Scientist: The surface this antibody Fv covers on RelE, a bacterial addiction module toxin, spans an N-terminal strand and the neighbouring helices.

The target is: MVMYKLDFSGQGKKCLQLLDREIGQRIFDKLKWLIENVGSVEHLQLKGKYSGLYKLKVGAYRVIYEIDHNKKVITVHKIGHRRDIYK

The starting design is: VH: QVQLVQSGAEVRKPGASVTVSCKTSGYTFTDFWIVWVRQAPGQGLEWMGVINPSNGETYFAQKFKGRVTLTRDTSTSTVFMELSSLRSDDTAIYYCARDLSPIPSSGYNGSFEFWGQGTLVTVSS VL: DIVMTQSPLSLPVTPGEAASISCRSSQSLLKNEIFNLLDWYLQKPGQSPQLLIYLAWFRNTGVPHRFSGSGSGTEFTLKISRVEAEDVGVYYCMQGLSLPTFGQGTKVEIK

Structure prediction before any mutation:
Amino acid sequence: MVMYKLDFSGQGKKCLQLLDREIGQRIFDKLKWLIENVGSVEHLQLKGKYSGLYKLKVGAYRVIYEIDHNKKVITVHKIGHRRDIYK
Amino acid sequence: QVQLVQSGAEVRKPGASVTVSCKTSGYTFTDFWIVWVRQAPGQGLEWMGVINPSNGETYFAQKFKGRVTLTRDTSTSTVFMELSSLRSDDTAIYYCARDLSPIPSSGYNGSFEFWGQGTLVTVSS
Amino acid sequence: DIVMTQSPLSLPVTPGEAASISCRSSQSLLKNEIFNLLDWYLQKPGQSPQLLIYLAWFRNTGVPHRFSGSGSGTEFTLKISRVEAEDVGVYYCMQGLSLPTFGQGTKVEIK
């Protein structure tokens, strides 16, 4: 099982900076789990505007991410409350 | 579960060499870099160097260049640290640790989450 | 080399009190605009070091919530909101921006 690497887009970095620390901790814990388990996880695919991307559920929050299987990189594009993140 | 198990204590005379092994289990050996850190009696932690087990690539703190050799055996999931030209101030506990850098693209050399139990090397005349 | 300077070097505490440890680096540890490449480790008596905080802010798996990290750039703080007897040991900061270097350590002990 090969570990993937974690990266952040410009928007992903901005989202992370704005998070409450406790929420940020929980999201980072889940992201660490995700990069260690890419091959065994059922990745939840998004449609429409975010077609080709995936979501990670962390309580009431969602992380929108991209997988590059060739470079073995997961890129976080957006983080937000499920109520707000798709708009 | 991830484990790093080190070889036993060693006693050497000045001028000799010593090799400490670090056997890993519970994960894919080649996926993570292995660092070496030492601690002289009553002193702080000192980072020595790192090896990438997948290809054998190594980096060392300037203080140890030329005296430390890191190698690995992928068939036994084991890393070896050899320290040569020993002096009495090399007496220390030597630790191996697994480097999990959650943001590797940043060049981060940290997150030593799992450590070996330590190996005491005593250098005395 | 990046020099890491901790203060205080010795910190006697009463159980239940808060404790605060500072770490200063000789150059900024901020990378990619948001990642402060700094770890905190605890070495309990007779034990191997254990990772407490990575990237200045984030607790390692299993680390109690009474531990928190803060700071950015060149100045960082580890706080323990209510010190317990099991928190005794030596605390080290470490920079991971280049070849790692540790601070001198801060010995926390019950008085």
């Amino acid at each position: 099982m090969v570990m993937y690497k974690l990266d952040f887009s410009g928007q992903g970095k901005k989202c992370l900076q704005l998070l409450d620390r406790e929420i940020g901790q929980r999201i980072f814990d889940k992201l660490k789990w995700l990069i260690e388990n890419v091959g065994s996880v059922e990745h939840l695919q998004l449609k429409g505007k975010y077609s080709g991307l995936y979501k990670l559920k962390v309580g009431a929050y969602r992380v929108i991410y991209e997988i590059d299987h060739n470079k073995k990189v997961i890129t976080v594009h957006k983080i937000g409350h499920r109520r707000d993140i798709y708009k | 579960q991830v484990q790093l198990v080190q070889s036993g204590a060693e006693v050497r005379k000045p001028g000799a060499s010593v090799t400490v092994s670090c056997k890993t289990s519970g994960y894919t050996f080649t996926d993570f870099w292995i660092v070496w850190v030492r601690q002289a009696p009553g002193q702080g932690l000192e980072w020595m160097g790192v090896i990438n087990p997948s290809n054998g690539e190594t980096y060392f703190a300037q203080k140890f260049k030329g005296r430390v050799t890191l190698t690995r055996d992928t068939s036994t999931s084991t890393v070896f640290m050899e320290l040569s030209s020993l002096r009495s101030d090399d007496t220390a506990i030597y630790y191996c640790a697994r480097d999990l850098s959650p943001i590797p693209s940043s060049g981060y050399n940290g997150s030593f989450e799992f450590w070996g139990q330590g190996t005491l090397v005593t250098v005395s005349s | 080399d990046i020099v890491m300077t901790q203060s205080p070097l010795s910190l006697p505490v009463t159980p239940g009190e808060a404790a605060s440890i500072s770490c200063r680096s000789s150059q900024s540890l901020l990378k990619n605009e948001i990642f402060n490449l700094l770890d905190w480790y605890l070495q309990k008596p007779g034990q191997s070091p254990q990772l407490l905080i990575y990237l200045a802010w984030f607790r390692n798996t299993g680390v109690p919530h009474r531990f928190s990290g803060s700071g950015s750039g060149t100045e960082f703080t580890l706080k323990i909101s209510r010190v317990e007897a099991e928190d005794v040991g030596v605390y080290y900061c470490m920079q991971g921006l280049s070849l790692p270097t540790f601070g001198q350590g801060t010995k926390v002990e019950i008085k």

Colleague: All structures and outcomes here are predictions, with no measured affinities behind them. Numbering is sequential along each chain. Binder residues are marked heavy or light; the rest are the target's.

Scientist: What does the first trial, heavy Pro102 to Leu in CDR-H3, do?

Colleague: The proline only grazes target Leu6 and Ile35. The mutant is a far better predicted binder and becomes the baseline. Leucine packs against Lys32 and forms a backbone hydrogen bond with Leu6, probably helped by the amide hydrogen that proline lacks.

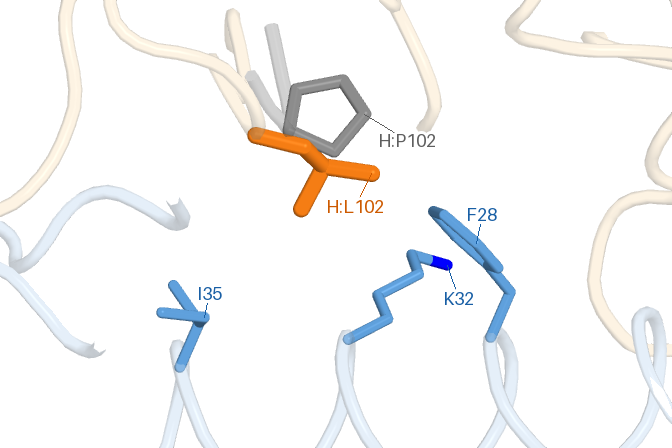
Heavy Pro102 to Leu, old side chain gray and new orange, with target Phe28, Lys32 and Ile35 in blue. Dashes in these pictures mark polar contacts in a single prediction; only those that persist from model to model count as bonds in the text.

Scientist: And light Asn60 to Gly, in CDR-L2?

Colleague: Asparagine brushes target Lys32. Predicted binding is about the same, so the baseline stays. Glycine makes no steady contact, suggesting that this side chain contributes little.

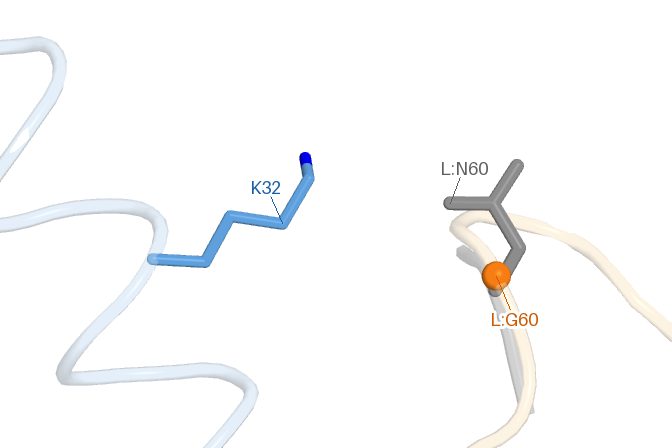
Light Asn60 to Gly, with target Lys32.

Scientist: What about heavy Glu113 to Arg, in CDR-H3?

Colleague: Glutamate forms a salt bridge with target Lys32, close to Glu36. This variant is a far poorer predicted binder. Arginine pairs with Glu36 but brings positive charge beside Lys32, and heavy Leu102 loses its backbone bond. Lys32 appears to be the more valuable partner.

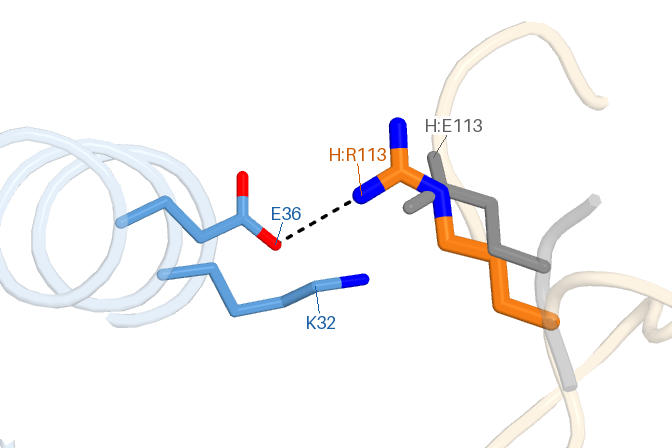
Heavy Glu113 to Arg, with target Lys32 and Glu36.

Scientist: Light Phe58 to Leu, in CDR-L2?

Colleague: The ring lies against target Gly24, Gln25 and Phe28. Leucine gives a better predicted binder and is carried forward. It retains Gln25 and Phe28, while heavy Ser101 gains a hydrogen bond to Lys5 and heavy Leu102 shifts onto Leu6 and Ile35. Less bulk may let the interface settle.

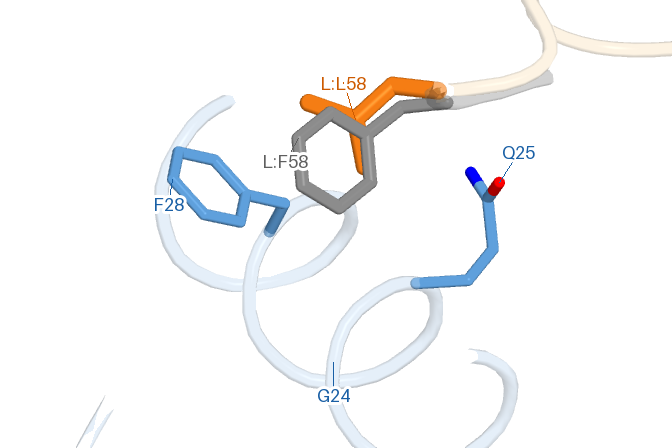
Light Phe58 to Leu, with target Gly24, Gln25 and Phe28.

Scientist: Suppose light Ile34 to Leu, in CDR-L1, accompanies light Arg59 to Thr, in CDR-L2?

Colleague: Isoleucine touches target Phe8, Lys13 and Gln17; arginine bridges to Glu22 and hydrogen-bonds to Gln25. The result is a poorer predicted binder. Leucine trades Phe8 for Leu16 and threonine bonds to Gln25, but salt bridges to Glu22 and, from light Glu33, to Lys13 disappear. Those losses may matter, though either mutation could be responsible.

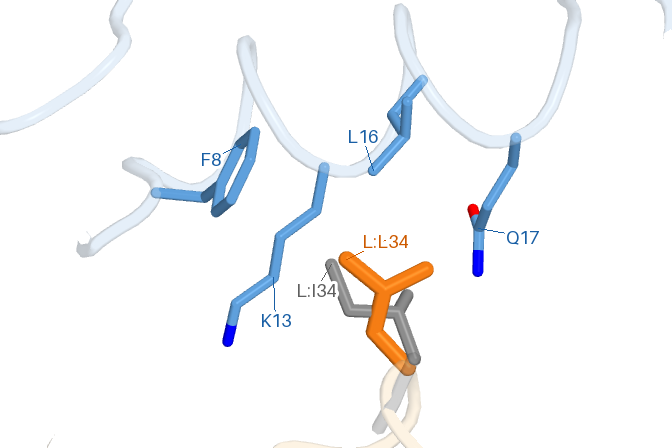
Light Ile34 to Leu, with target Phe8, Lys13, Leu16 and Gln17.

Scientist: How does heavy Leu102 to Met fare?

Colleague: Leucine rests on target Leu6 and Ile35. Methionine makes a comparable predicted binder, so leucine stays. It keeps the backbone bond and contacts Lys32 and Ile35, apparently doing a similar hydrophobic job.

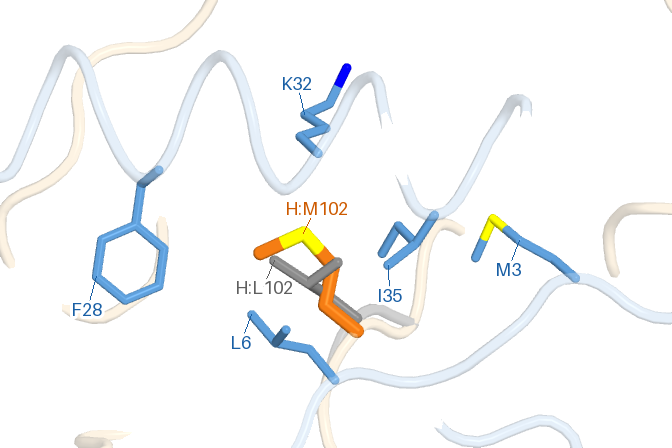
Heavy Leu102 to Met, with target Leu6, Lys32 and Ile35.

Scientist: And heavy Glu113 to Arg with light Phe35 to Pro, in CDR-L1?

Colleague: Glutamate pairs with target Lys32, and phenylalanine nestles among Phe8, Leu16 and Phe28. Together the mutations give a much poorer predicted binder. No reliable pose emerges, so the new contacts are unknown. Arginine alone is already very costly, leaving proline's share uncertain.

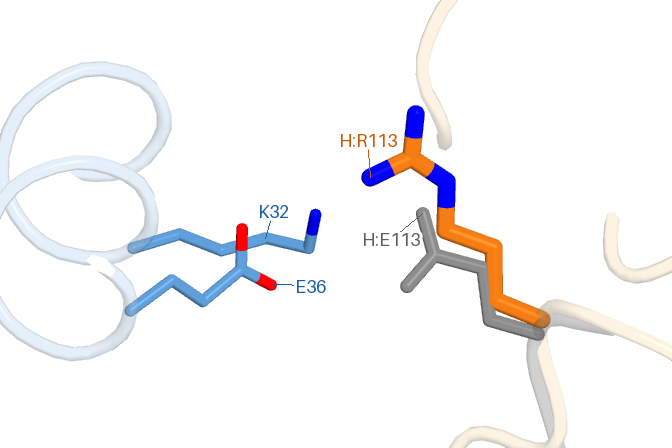
Heavy Glu113 to Arg, laid onto the earlier design's pose, with target Lys32 and Glu36.

Scientist: What of heavy Phe32 to Tyr, in CDR-H1, plus heavy Pro104 to Lys, in CDR-H3?

Colleague: Phenylalanine touches target Met3; proline touches Lys5 and Leu6. This is a better predicted binder and the new baseline. Tyrosine keeps Met3, while lysine contacts Asp7 and Val73 and bonds backbone to backbone with Leu6. Fuller strand pairing may help, but neither mutation is tested alone.

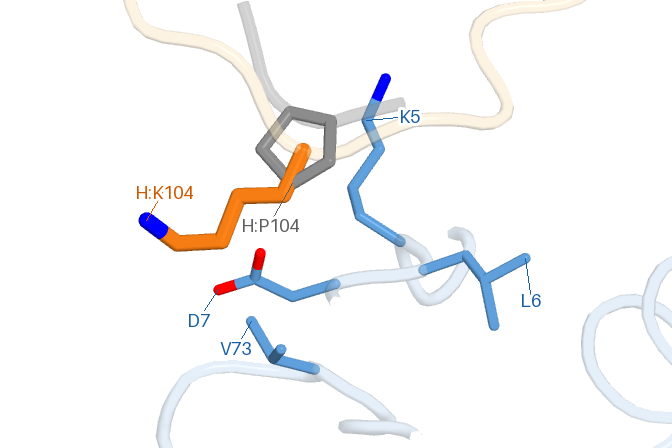
Heavy Pro104 to Lys, with target Lys5, Leu6, Asp7 and Val73.

Scientist: Heavy Leu102 to Trp?

Colleague: Leucine bonds to target Leu6 and leans on Ile35. Tryptophan yields a poorer predicted binder. It keeps the bond and also reaches Leu31 and Lys32, but heavy Ile103 and heavy Lys104 lose their packing on the strands. The large ring probably displaces its neighbours.

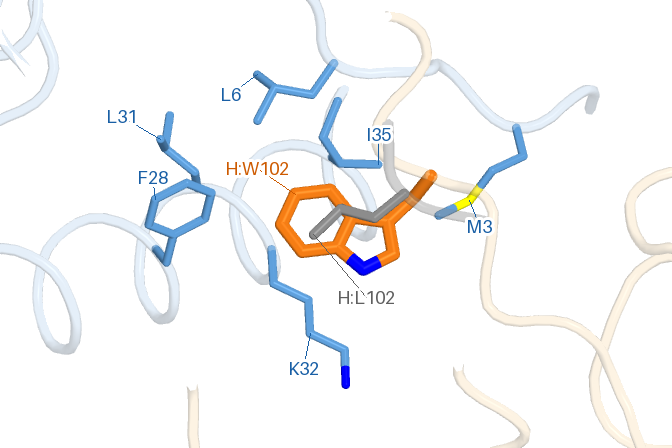
Heavy Leu102 to Trp, with target Leu6, Leu31, Lys32 and Ile35.

Scientist: What happens with light Leu58 to Gly?

Colleague: Leucine covers target Gln25 and Phe28. Without it, the design is a far poorer predicted binder. Glycine merely skims Gln25, so the helix seems to need a hydrophobic side chain against it here.

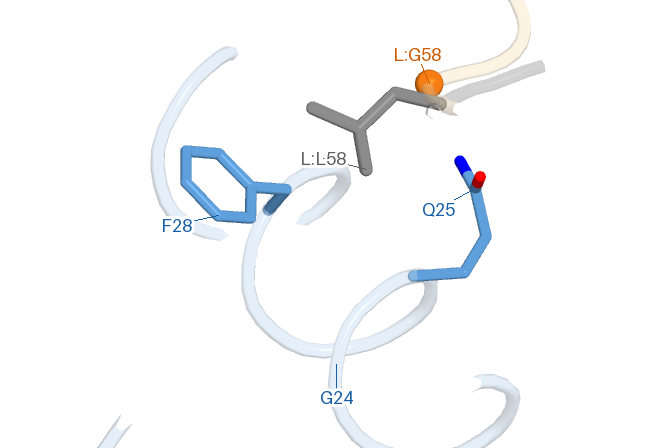
Light Leu58 to Gly, with target Gly24, Gln25 and Phe28.

Scientist: And heavy Ile103 to Asp, in CDR-H3?

Colleague: Isoleucine sits against target Leu6. A much poorer predicted binder results. Aspartate still touches Leu6, but heavy Ser101 and heavy Lys104 lose backbone bonds to the strand. A charge in this nonpolar spot likely unsettles the loop.

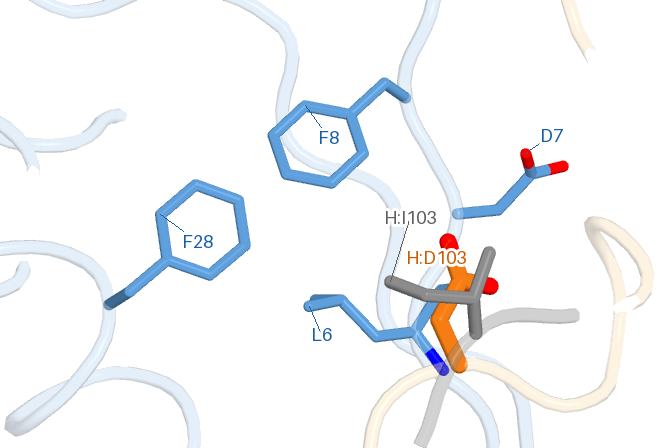
Heavy Ile103 to Asp, with target Leu6, Asp7, Phe8 and Phe28.

Scientist: Light Tyr54 to Asn, in the framework?

Colleague: Tyrosine has only marginal contact with target Lys32. The mutant is a poorer predicted binder. Asparagine has no stable target contact, and so small a difference doesn't explain the decline.

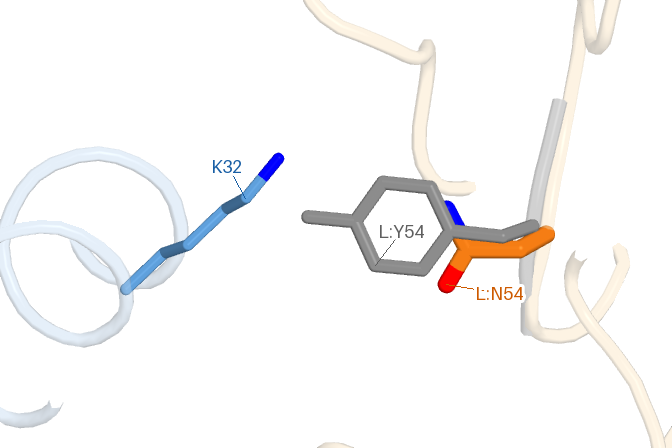
Light Tyr54 to Asn, with target Lys32.

Scientist: How about heavy Tyr32 to Glu with heavy Leu100 to Asp, in CDR-H3?

Colleague: Tyrosine lies on target Met3, leucine on Lys32. The pair makes a poorer predicted binder. Glutamate gains a salt bridge to Lys5, while aspartate finds no steady partner. Lost packing may outweigh the bridge, though the two effects can't be separated.

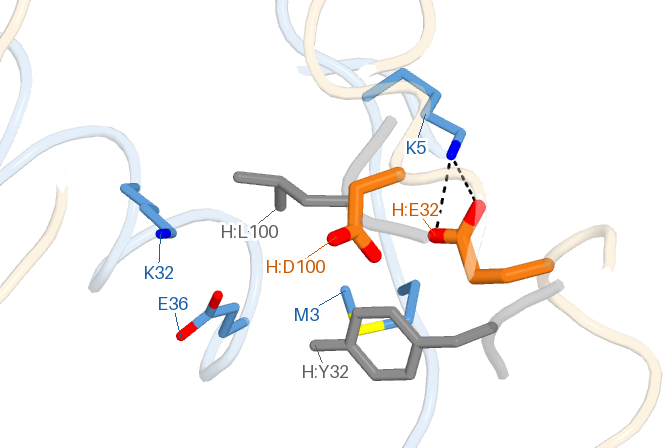
Heavy Tyr32 to Glu and heavy Leu100 to Asp, with target Met3, Lys5, Lys32 and Glu36.

Scientist: Heavy Leu100 to Val with light Arg59 to Gln?

Colleague: Leucine meets target Lys32; arginine engages Glu22 and Gln25. This trial gives a far poorer predicted binder. The shorter valine just brushes Met3, and neutral glutamine keeps only the backbone bond to Gln25. CDR-L1 also loses polar contacts with Lys13. Any of these losses could contribute.

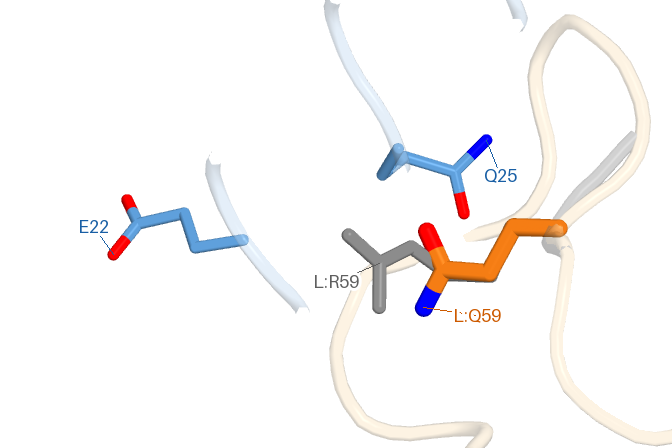
Light Arg59 to Gln, with target Glu22 and Gln25.

Scientist: What does heavy Leu102 to Phe do?

Colleague: Leucine's partners are still target Leu6 and Ile35. With phenylalanine, the design is a poorer predicted binder. The backbone bond survives and the ring meets Leu6, Phe28 and Lys32, but the Ile35 contact goes, as do contacts elsewhere with Asp7 and Lys13. As with tryptophan, aromatic bulk seems to disturb the fit.

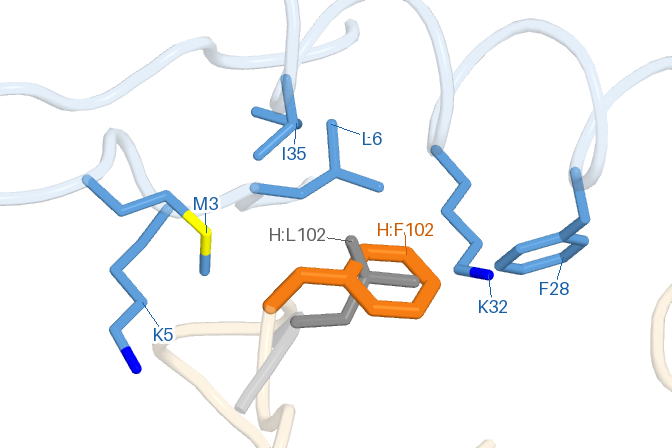
Heavy Leu102 to Phe, with target Leu6, Phe28, Lys32 and Ile35.

Scientist: And heavy Ser101 to Thr, in CDR-H3?

Colleague: Serine hydrogen-bonds to target Lys5. Predicted binding hardly changes, and the baseline stands. Threonine packs against Lys5 instead, perhaps an even exchange.

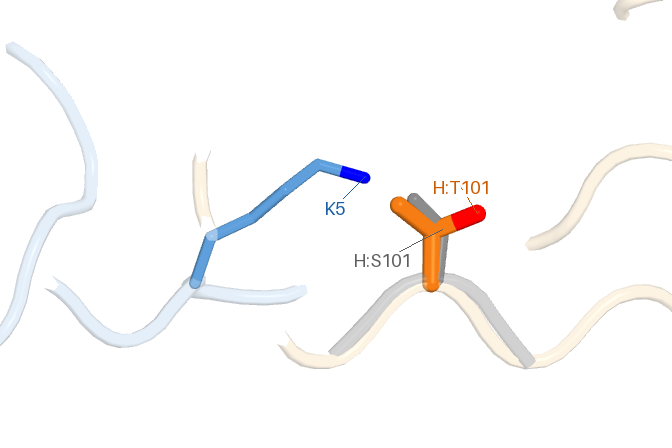
Heavy Ser101 to Thr, with target Lys5.

Scientist: Heavy Lys104 to Ala together with light Phe35 to His?

Colleague: Lysine lies along target Asp7 and Val73; phenylalanine meets Phe8, Leu16 and Phe28. This is a similar predicted binder and isn't adopted. Alanine keeps Asp7 and the Leu6 backbone bond, while histidine keeps only Phe8. The backbone may matter more than the side chain at heavy 104, although the mutations could offset each other.

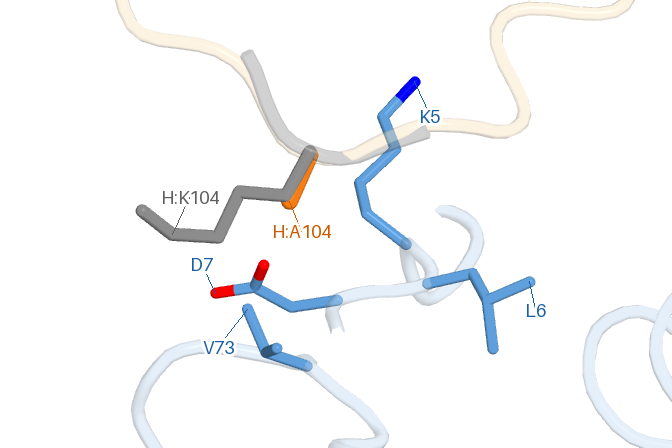
Heavy Lys104 to Ala, with target Lys5, Leu6, Asp7 and Val73.

Scientist: What about heavy Ile103 to His?

Colleague: Isoleucine rests on target Leu6. Histidine makes a far poorer predicted binder. It holds no steady contact, and heavy positions 101, 102 and 104 lose their backbone bonds to the strand. As with aspartate, a polar replacement appears to disrupt the pairing.

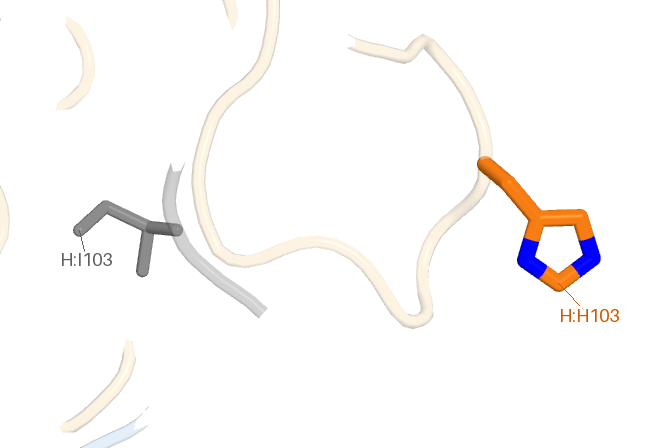
Heavy Ile103 to His, the old binder laid onto the new pose, with no target residue near enough to draw.

Scientist: Which design is best overall?

Colleague: The one carrying heavy Phe32 to Tyr, heavy Pro102 to Leu, heavy Pro104 to Lys and light Phe58 to Leu. It is a far better predicted binder than the start, with a confidently modelled interface.

Its sequence is: VH: QVQLVQSGAEVRKPGASVTVSCKTSGYTFTDYWIVWVRQAPGQGLEWMGVINPSNGETYFAQKFKGRVTLTRDTSTSTVFMELSSLRSDDTAIYYCARDLSLIKSSGYNGSFEFWGQGTLVTVSS VL: DIVMTQSPLSLPVTPGEAASISCRSSQSLLKNEIFNLLDWYLQKPGQSPQLLIYLAWLRNTGVPHRFSGSGSGTEFTLKISRVEAEDVGVYYCMQGLSLPTFGQGTKVEIK

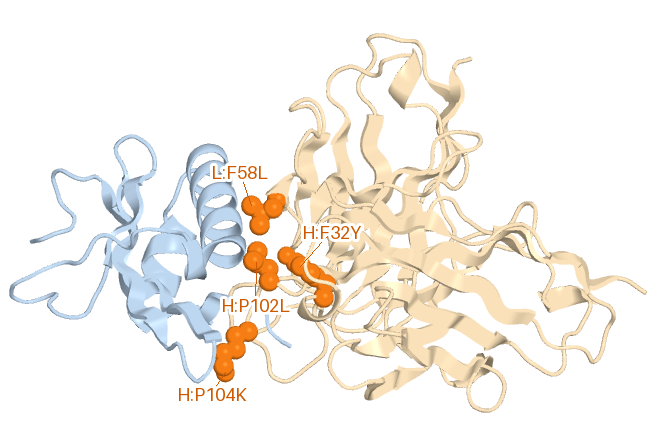
The final complex, target pale blue and binder pale orange, with side chains changed from the start as orange spheres.

Scientist: So what does this target want from a binder?

Colleague: The predictions favor a CDR-H3 that pairs its backbone with target Leu6 through heavy 102 and 104, with leucine or methionine at heavy 102 and isoleucine at heavy 103. Against the helix, they favor leucine at light 58 for Gln25 and Phe28, and glutamate at heavy 113 for Lys32. Light Tyr54 is worth keeping, for unclear reasons. Paired mutations lend weaker support to an aromatic at heavy 32, leucine at heavy 100 and arginine at light 59.

They disfavor proline or large aromatics at heavy 102, charged or polar residues at heavy 103, glycine at light 58, and positive charge facing target Lys32.